The target is an archaeal DUF86 domain-containing protein.

Target sequence: MKERDYASYIEDIIEHMNYSEEFIKCMTFEEFAKDKKTIFSVTKCIEIVGEATKHIPDSVREKYPEVPWREMAGIRDRLVHGYFKVNLEIIWMTVTQEFPELRPMIEKVLDDADI

Starting minibinder sequence: GLRERLAELLQFEKNDLGAIRYNKYWKRVNQKKLADTSDPAKKAKARFLIGFNEKFIKHSKDSLAEVRKDIAEVRAAL

This is the structural model for those sequences.
Amino acid sequence: MKERDYASYIEDIIEHMNYSEEFIKCMTFEEFAKDKKTIFSVTKCIEIVGEATKHIPDSVREKYPEVPWREMAGIRDRLVHGYFKVNLEIIWMTVTQEFPELRPMIEKVLDDADI
Amino acid sequence: GLRERLAELLQFEKNDLGAIRYNKYWKRVNQKKLADTSDPAKKAKARFLIGFNEKFIKHSKDSLAEVRKDIAEVRAAL
Repeated sequence: MKERDYASYIEDIIEHMNYSEEFIKCMTFEEFAKDKKTIFSVTKCIEIVGEATKHIPDSVREKYPEVPWREMAGIRDRLVHGYFKVNLEIIWMTVTQEFPELRPMIEKVLDDADI
Repeated sequence: GLRERLAELLQFEKNDLGAIRYNKYWKRVNQKKLADTSDPAKKAKARFLIGFNEKFIKHSKDSLAEVRKDIAEVRAAL
């Protein structure tokens, strides 16, 4: 993959972080846990974030070592682990706590690519 | 069969290791936030999130131990 082609994957990451946050906006965890459509939609967004991260070249990852690229690329594996089913608390914490921390770091990568 | 079961268990092992690594990363982030703030509400939030990370690290480690026991049993049967 050419390095300049990675910008679309960065955009996909940001877009699906934003979608997942929008989908659960104004929900409590209890409301989320009962809403199967929202659970599936958010889970898909998280999977897309992880898949898009796998396409980010090593040269870009080395320029932004503060970004947890490996952990982001493996985010889907965290949703399904061991003998246990997908944990709704993990999905909730990913979207409500972790994505807001990661997004500005990822936005910086995109902004720098435009230069 | 046994080889298919082994492949499934190896995937579970990978997933558990990934979950441990991911929650260790976020635990470190949340510990830094706890250290960097004097706001009682932000301290309480950081402590809650550290507890969440620790809970899932423990859960994943317990699962990993069971998965590895099963891997060893399947390998011995092959």

All structures and effects on binding were predicted by computer rather than measured.

## Variant 1: positions 12, 47 and 63

Together, p.Phe12His, p.Arg47Lys and p.Ser63Asp were predicted to leave binding about the same. Binder Phe12 had rested on target Gly82 and Tyr83, whereas histidine hydrogen-bonded to target His81. Binder position 63 switched from target Phe84 to Tyr83, and position 47 had no lasting partner before or after. Gains and losses may have balanced, and the starting design remained the running best.

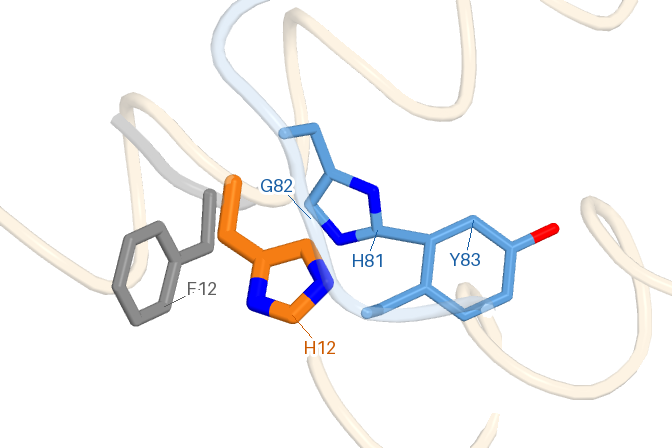
The p.Phe12His edit, with the old side chain gray, the new one orange, and target His81, Gly82 and Tyr83 blue. Only one of the repeated predictions is pictured each time, with dashes for its possible hydrogen bonds; the discussion ignores those that don't recur across predictions.

## Variant 2: position 12

On its own, p.Phe12Asn made little difference in silico and was not kept. Asparagine lay against target His81, while target Tyr83 lost its contacts with binder positions 9, 12, 67 and 70. An aromatic ring at position 12 therefore seemed dispensable in the starting design.

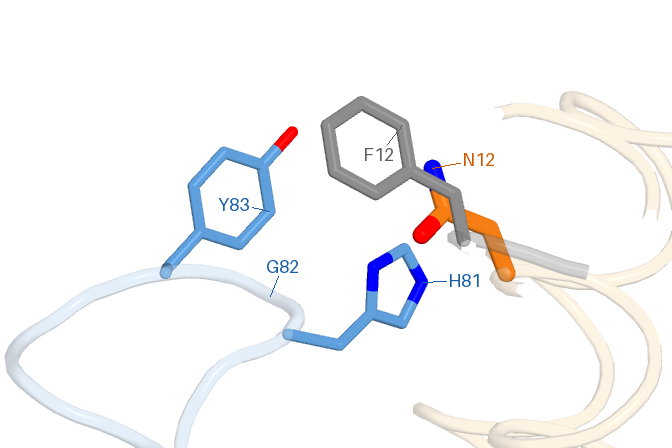
The p.Phe12Asn edit beside target His81, Gly82 and Tyr83.

## Variant 3: positions 11, 19 and 66

The variant with p.Gln11Glu, p.Ala19Phe and p.Glu66Lys underperformed in silico and was dropped. It could not be placed reliably on the target. Binder Gln11 and Glu66 had been peripheral, but Ala19 had sat against target Arg78, where a bulky ring may not fit. No edit was tested separately.

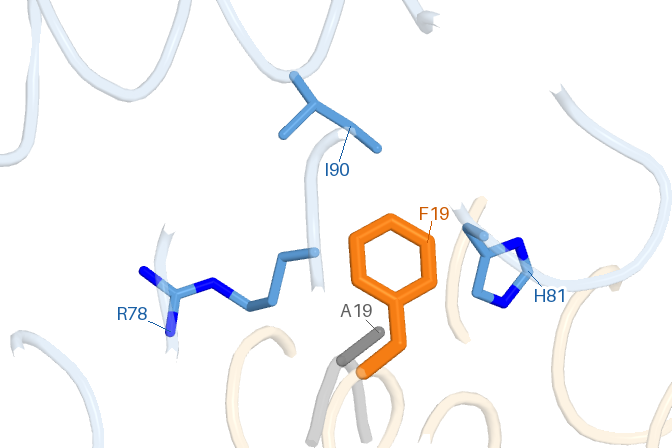
The p.Ala19Phe edit with target Arg78, His81 and Ile90.

## Variant 4: position 22

The single edit p.Tyr22Glu was predicted to weaken binding greatly and was rejected. Binder Tyr22 had nestled among target Glu71, Ile75, Arg78 and Glu98, hydrogen-bonding to the last. With glutamate, no dependable complex emerged, probably because a broad ring gave way to a negative charge between two acidic residues.

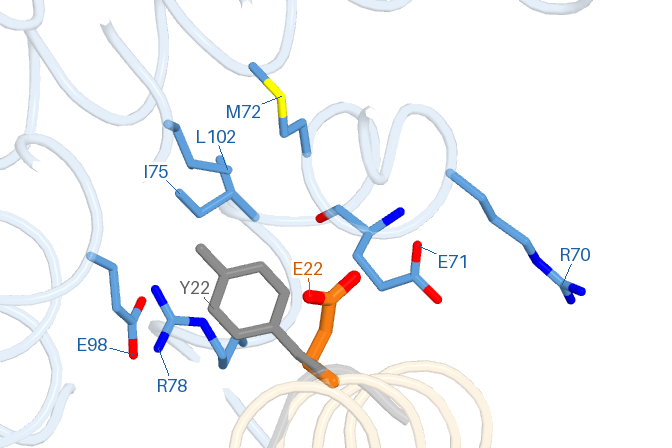
The p.Tyr22Glu variant laid onto the earlier design's pose, near target Glu71, Ile75, Arg78 and Glu98.

## Variant 5: position 9

With p.Leu9Ile, predicted binding was essentially unchanged, and the running best stood. Binder Leu9 had leaned on target Tyr83, while isoleucine found no regular partner. That hydrophobic contact apparently contributed little.

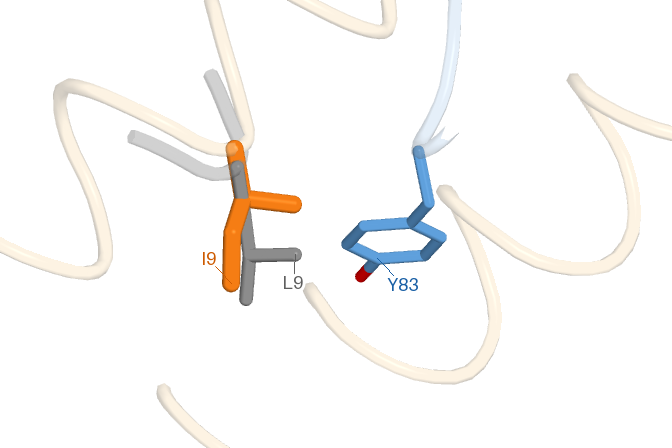
The p.Leu9Ile edit next to target Tyr83.

## Variant 6: positions 16 and 45

The design carrying p.Asp16Leu and p.Lys45Ile was expected to be a weaker binder and was set aside. Binder Asp16 had hydrogen-bonded to the backbone of target Gly82, and binder Lys45 to target Gln97. Hydrocarbon side chains can make neither bond, which may explain the decline, although the variant's position on the target was uncertain.

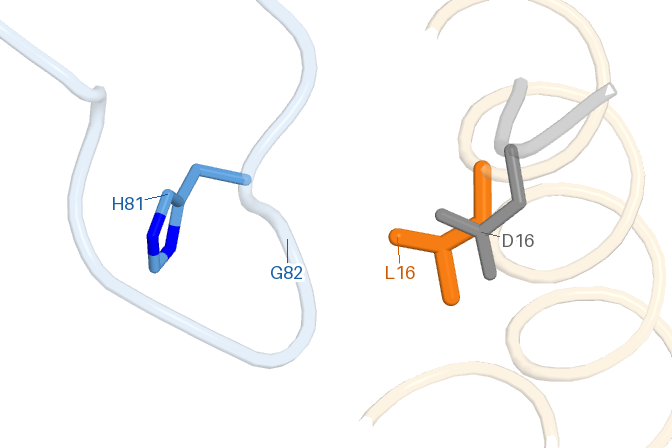
The p.Asp16Leu edit with target His81 and Gly82.

## Variant 7: position 53

The edit p.Asn53Tyr was predicted to strengthen binding greatly, and this variant became the running best. On the binder's second helix, Asn53 had made no persistent contact. The longer tyrosine lay against target Glu98 and hydrogen-bonded to it, while binder Asn23 gained a hydrogen bond to target Arg78. Tyrosine plausibly suited the site by combining reach with a donor for the carboxylate.

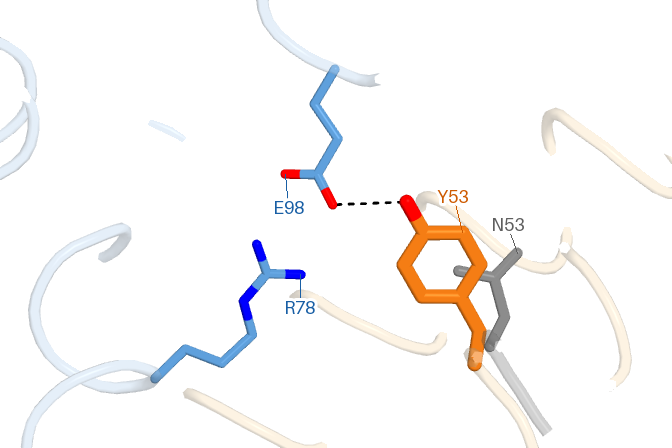
The p.Asn53Tyr edit with target Arg78 and Glu98.

## Variant 8: positions 5, 25 and 59

Combining p.Arg5Leu, p.Tyr25Thr and p.His59Phe sharply weakened predicted binding, so none was retained. Binder Arg5 had hydrogen-bonded to target Tyr83, binder Tyr25 had covered target Pro68 and Glu71, and binder His59 had grazed target Phe84. Without a trustworthy model of the new complex, the loss could not be traced to one edit.

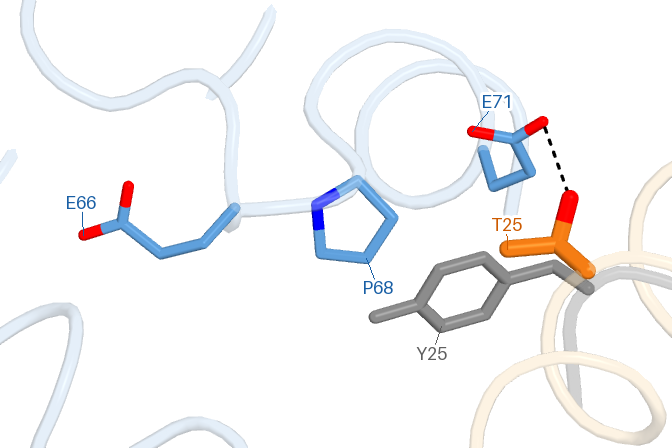
The p.Tyr25Thr edit near target Glu66, Pro68 and Glu71.

## Variant 9: positions 23 and 26

The variant with p.Asn23Asp and p.Trp26Phe outperformed the running best in silico and replaced it. On the binder's first helix, Asp23 turned a hydrogen bond with target Arg78 into a salt bridge, and Phe26 kept tryptophan's contacts with target Glu98, Glu101 and Leu102. Binder Ser60 also gained a hydrogen bond to target His81. Charge pairing is an attractive explanation, but the two edits were not separated.

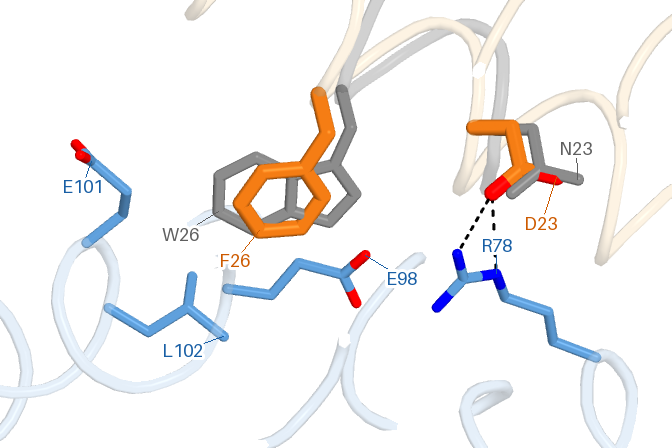
The p.Trp26Phe and p.Asn23Asp edits with target Arg78, Glu98, Glu101 and Leu102.

## Variant 10: positions 56, 59 and 66

Adding p.Phe56Trp, p.His59Asn and p.Glu66Gln was expected to give a stronger binder, and all three were carried forward. Binder Trp56 preserved phenylalanine's contacts with target Asn87 and Ile90 and also reached His81. Binder Asn59 and Gln66 only brushed the target. The larger ring may have filled the site better, though its effect was not isolated.

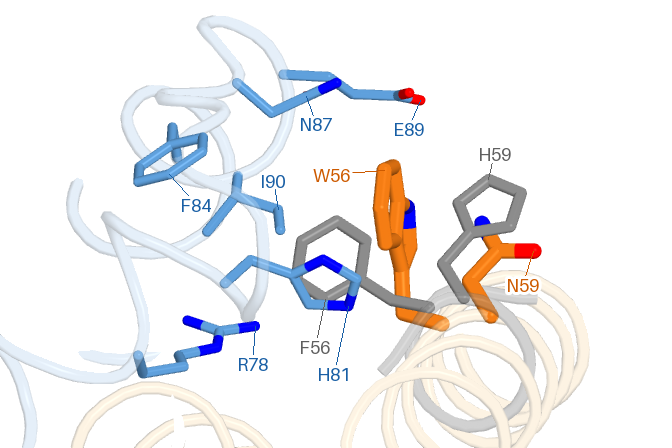
The p.Phe56Trp and p.His59Asn edits near target His81, Phe84, Asn87 and Ile90.

## Variant 11: positions 23, 26 and 56

The reversions p.Asp23Asn, p.Phe26Trp and p.Trp56Phe were predicted to weaken binding and were not adopted. The salt bridge to target Arg78 became a hydrogen bond again, and binder position 56 lost target His81. This supported the joint value of binder Asp23, Phe26 and Trp56 without showing which mattered most.

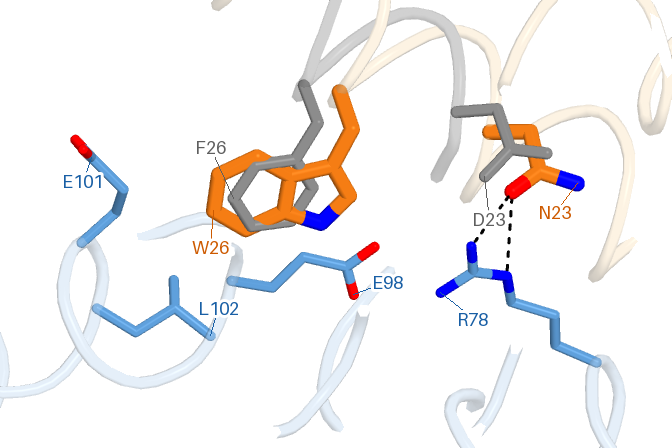
The p.Phe26Trp and p.Asp23Asn edits with target Arg78, Glu98, Glu101 and Leu102.

## Variant 12: positions 5, 8 and 21

With p.Arg5Glu, p.Glu8Asp and p.Arg21Trp, the design underperformed badly in silico and was discarded. Binder Arg5 and Glu8 had had little or no contact, while Arg21 had lain against target Arg70 despite their shared positive charge. Removing that repulsion might look helpful, yet no convincing bound arrangement was found. The contacts did not explain the loss.

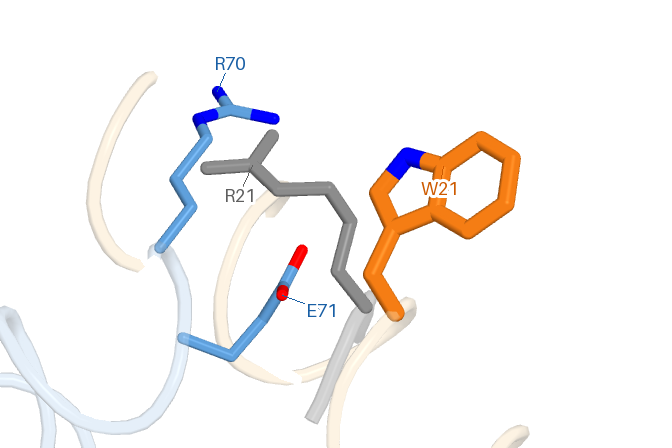
The p.Arg21Trp edit beside target Arg70 and Glu71.

## Variant 13: positions 8 and 16

Weaker binding was predicted for p.Glu8Tyr with p.Asp16Val, leaving the running best in place. Neither residue at binder position 8 engaged the target consistently, and Val16 lost the hydrogen bond to the backbone of target Gly82. As in variant 6, this suggested a role for binder Asp16, again with a second edit clouding the comparison.

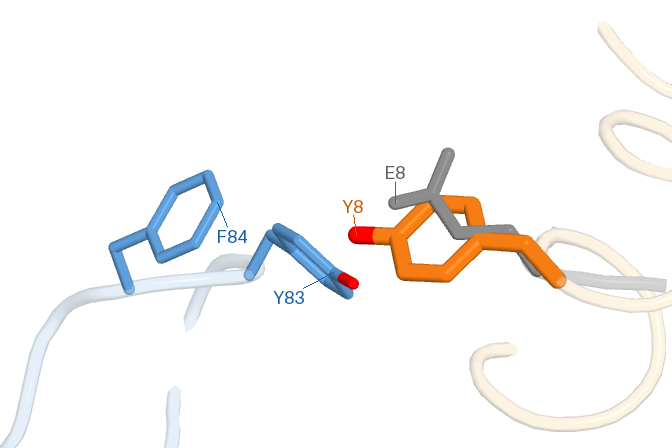
The p.Glu8Tyr edit with target Tyr83 and Phe84.

## Variant 14: position 12

The p.Phe12Trp variant was expected to be a weaker binder and was not kept. Tryptophan met target Phe84 instead of Gly82 and Tyr83, and binder Leu9 also lost target Tyr83. Since similar losses had been tolerated with asparagine in the starting design, the extra bulk may have been the problem.

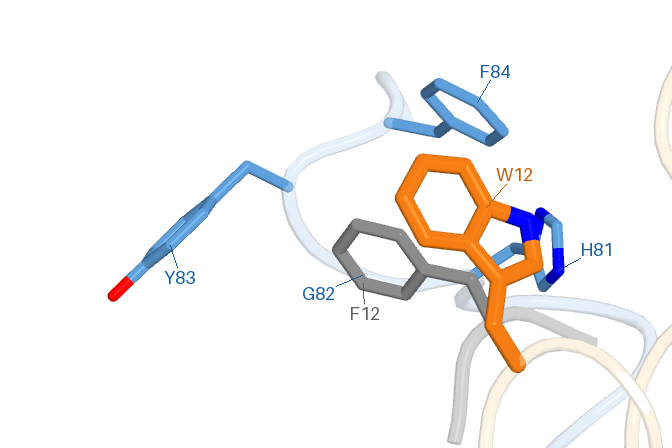
The p.Phe12Trp edit among target His81, Gly82, Tyr83 and Phe84.

## Variant 15: position 26

For p.Phe26Arg, the prediction was much weaker binding, so phenylalanine stayed. Arginine formed a salt bridge with target Glu101 and still touched Glu98, but lost Leu102, and binder Val29 parted from target Glu101. The new charge pair apparently could not replace the ring's hydrophobic packing.

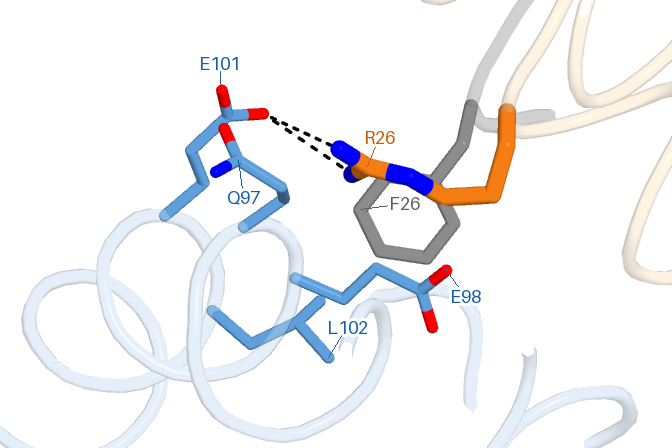
The p.Phe26Arg edit with target Gln97, Glu98, Glu101 and Leu102.

## Variant 16: positions 12 and 53

Pairing p.Phe12Ser with p.Tyr53Phe was predicted to weaken binding greatly, and both were rejected. Binder Ser12 let go of target Gly82 and Tyr83, while binder Phe53 stayed against target Glu98 without the hydrogen bond. The earlier tolerance of asparagine at position 12 pointed toward the missing tyrosine hydroxyl, but serine may have contributed.

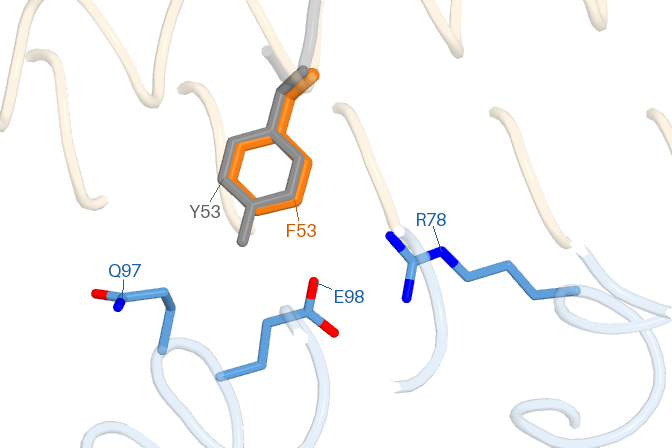
The p.Tyr53Phe edit near target Arg78, Gln97 and Glu98.

## Variant 17: position 53

The p.Tyr53Glu variant underperformed by a wide margin in silico and was dropped. The ring contact and hydrogen bond with target Glu98 vanished, and both Glu53 and Asp23 of the binder now lay near that acidic residue. Repulsion probably compounded the lost contacts.

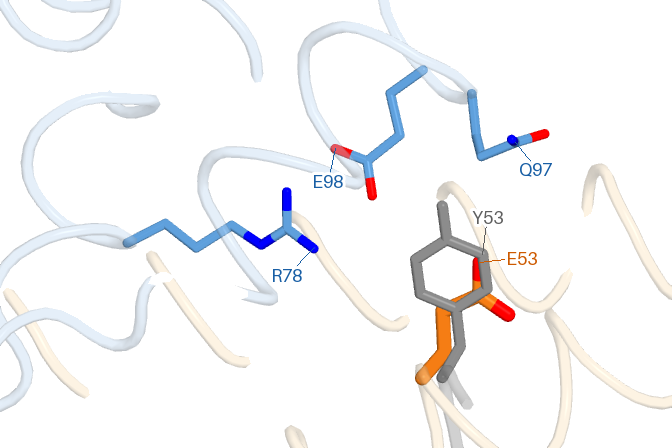
The p.Tyr53Glu edit near target Arg78, Gln97 and Glu98.

## The overall best design

Variant 10 was the overall best, with far stronger predicted binding than the start and a confidently modelled interface. It carried p.Asn23Asp, p.Trp26Phe, p.Asn53Tyr, p.Phe56Trp, p.His59Asn and p.Glu66Gln.

Final sequence: GLRERLAELLQFEKNDLGAIRYDKYFKRVNQKKLADTSDPAKKAKARFLIGFYEKWIKNSKDSLAQVRKDIAEVRAAL

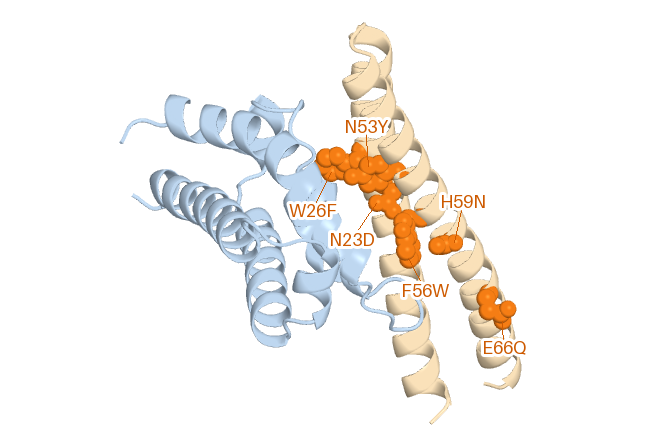
The final complex, with the target pale blue, the binder pale orange and side chains that differ from the start as orange spheres.

## What this target wants from a binder

The predictions most clearly favored aromatic side chains around target Glu98: tyrosines at binder positions 22 and 53 to hydrogen-bond with it, and a hydrophobic ring at 26 to reach target Leu102. Evidence from combined edits also favored binder Asp23 opposite target Arg78, binder Trp56 against target His81, Asn87 and Ile90, and binder Asp16 at the backbone of target Gly82.

The predictions disfavored glutamate at binder positions 22 and 53, arginine at 26 and tryptophan at 12, although position 12 had accepted a smaller polar residue in the starting design. Less certainly, they argued against bulk at 19 and hydrocarbon side chains at 16. Even on this acidic stretch of the target, a well-placed ring fared better than a complementary charge at position 26.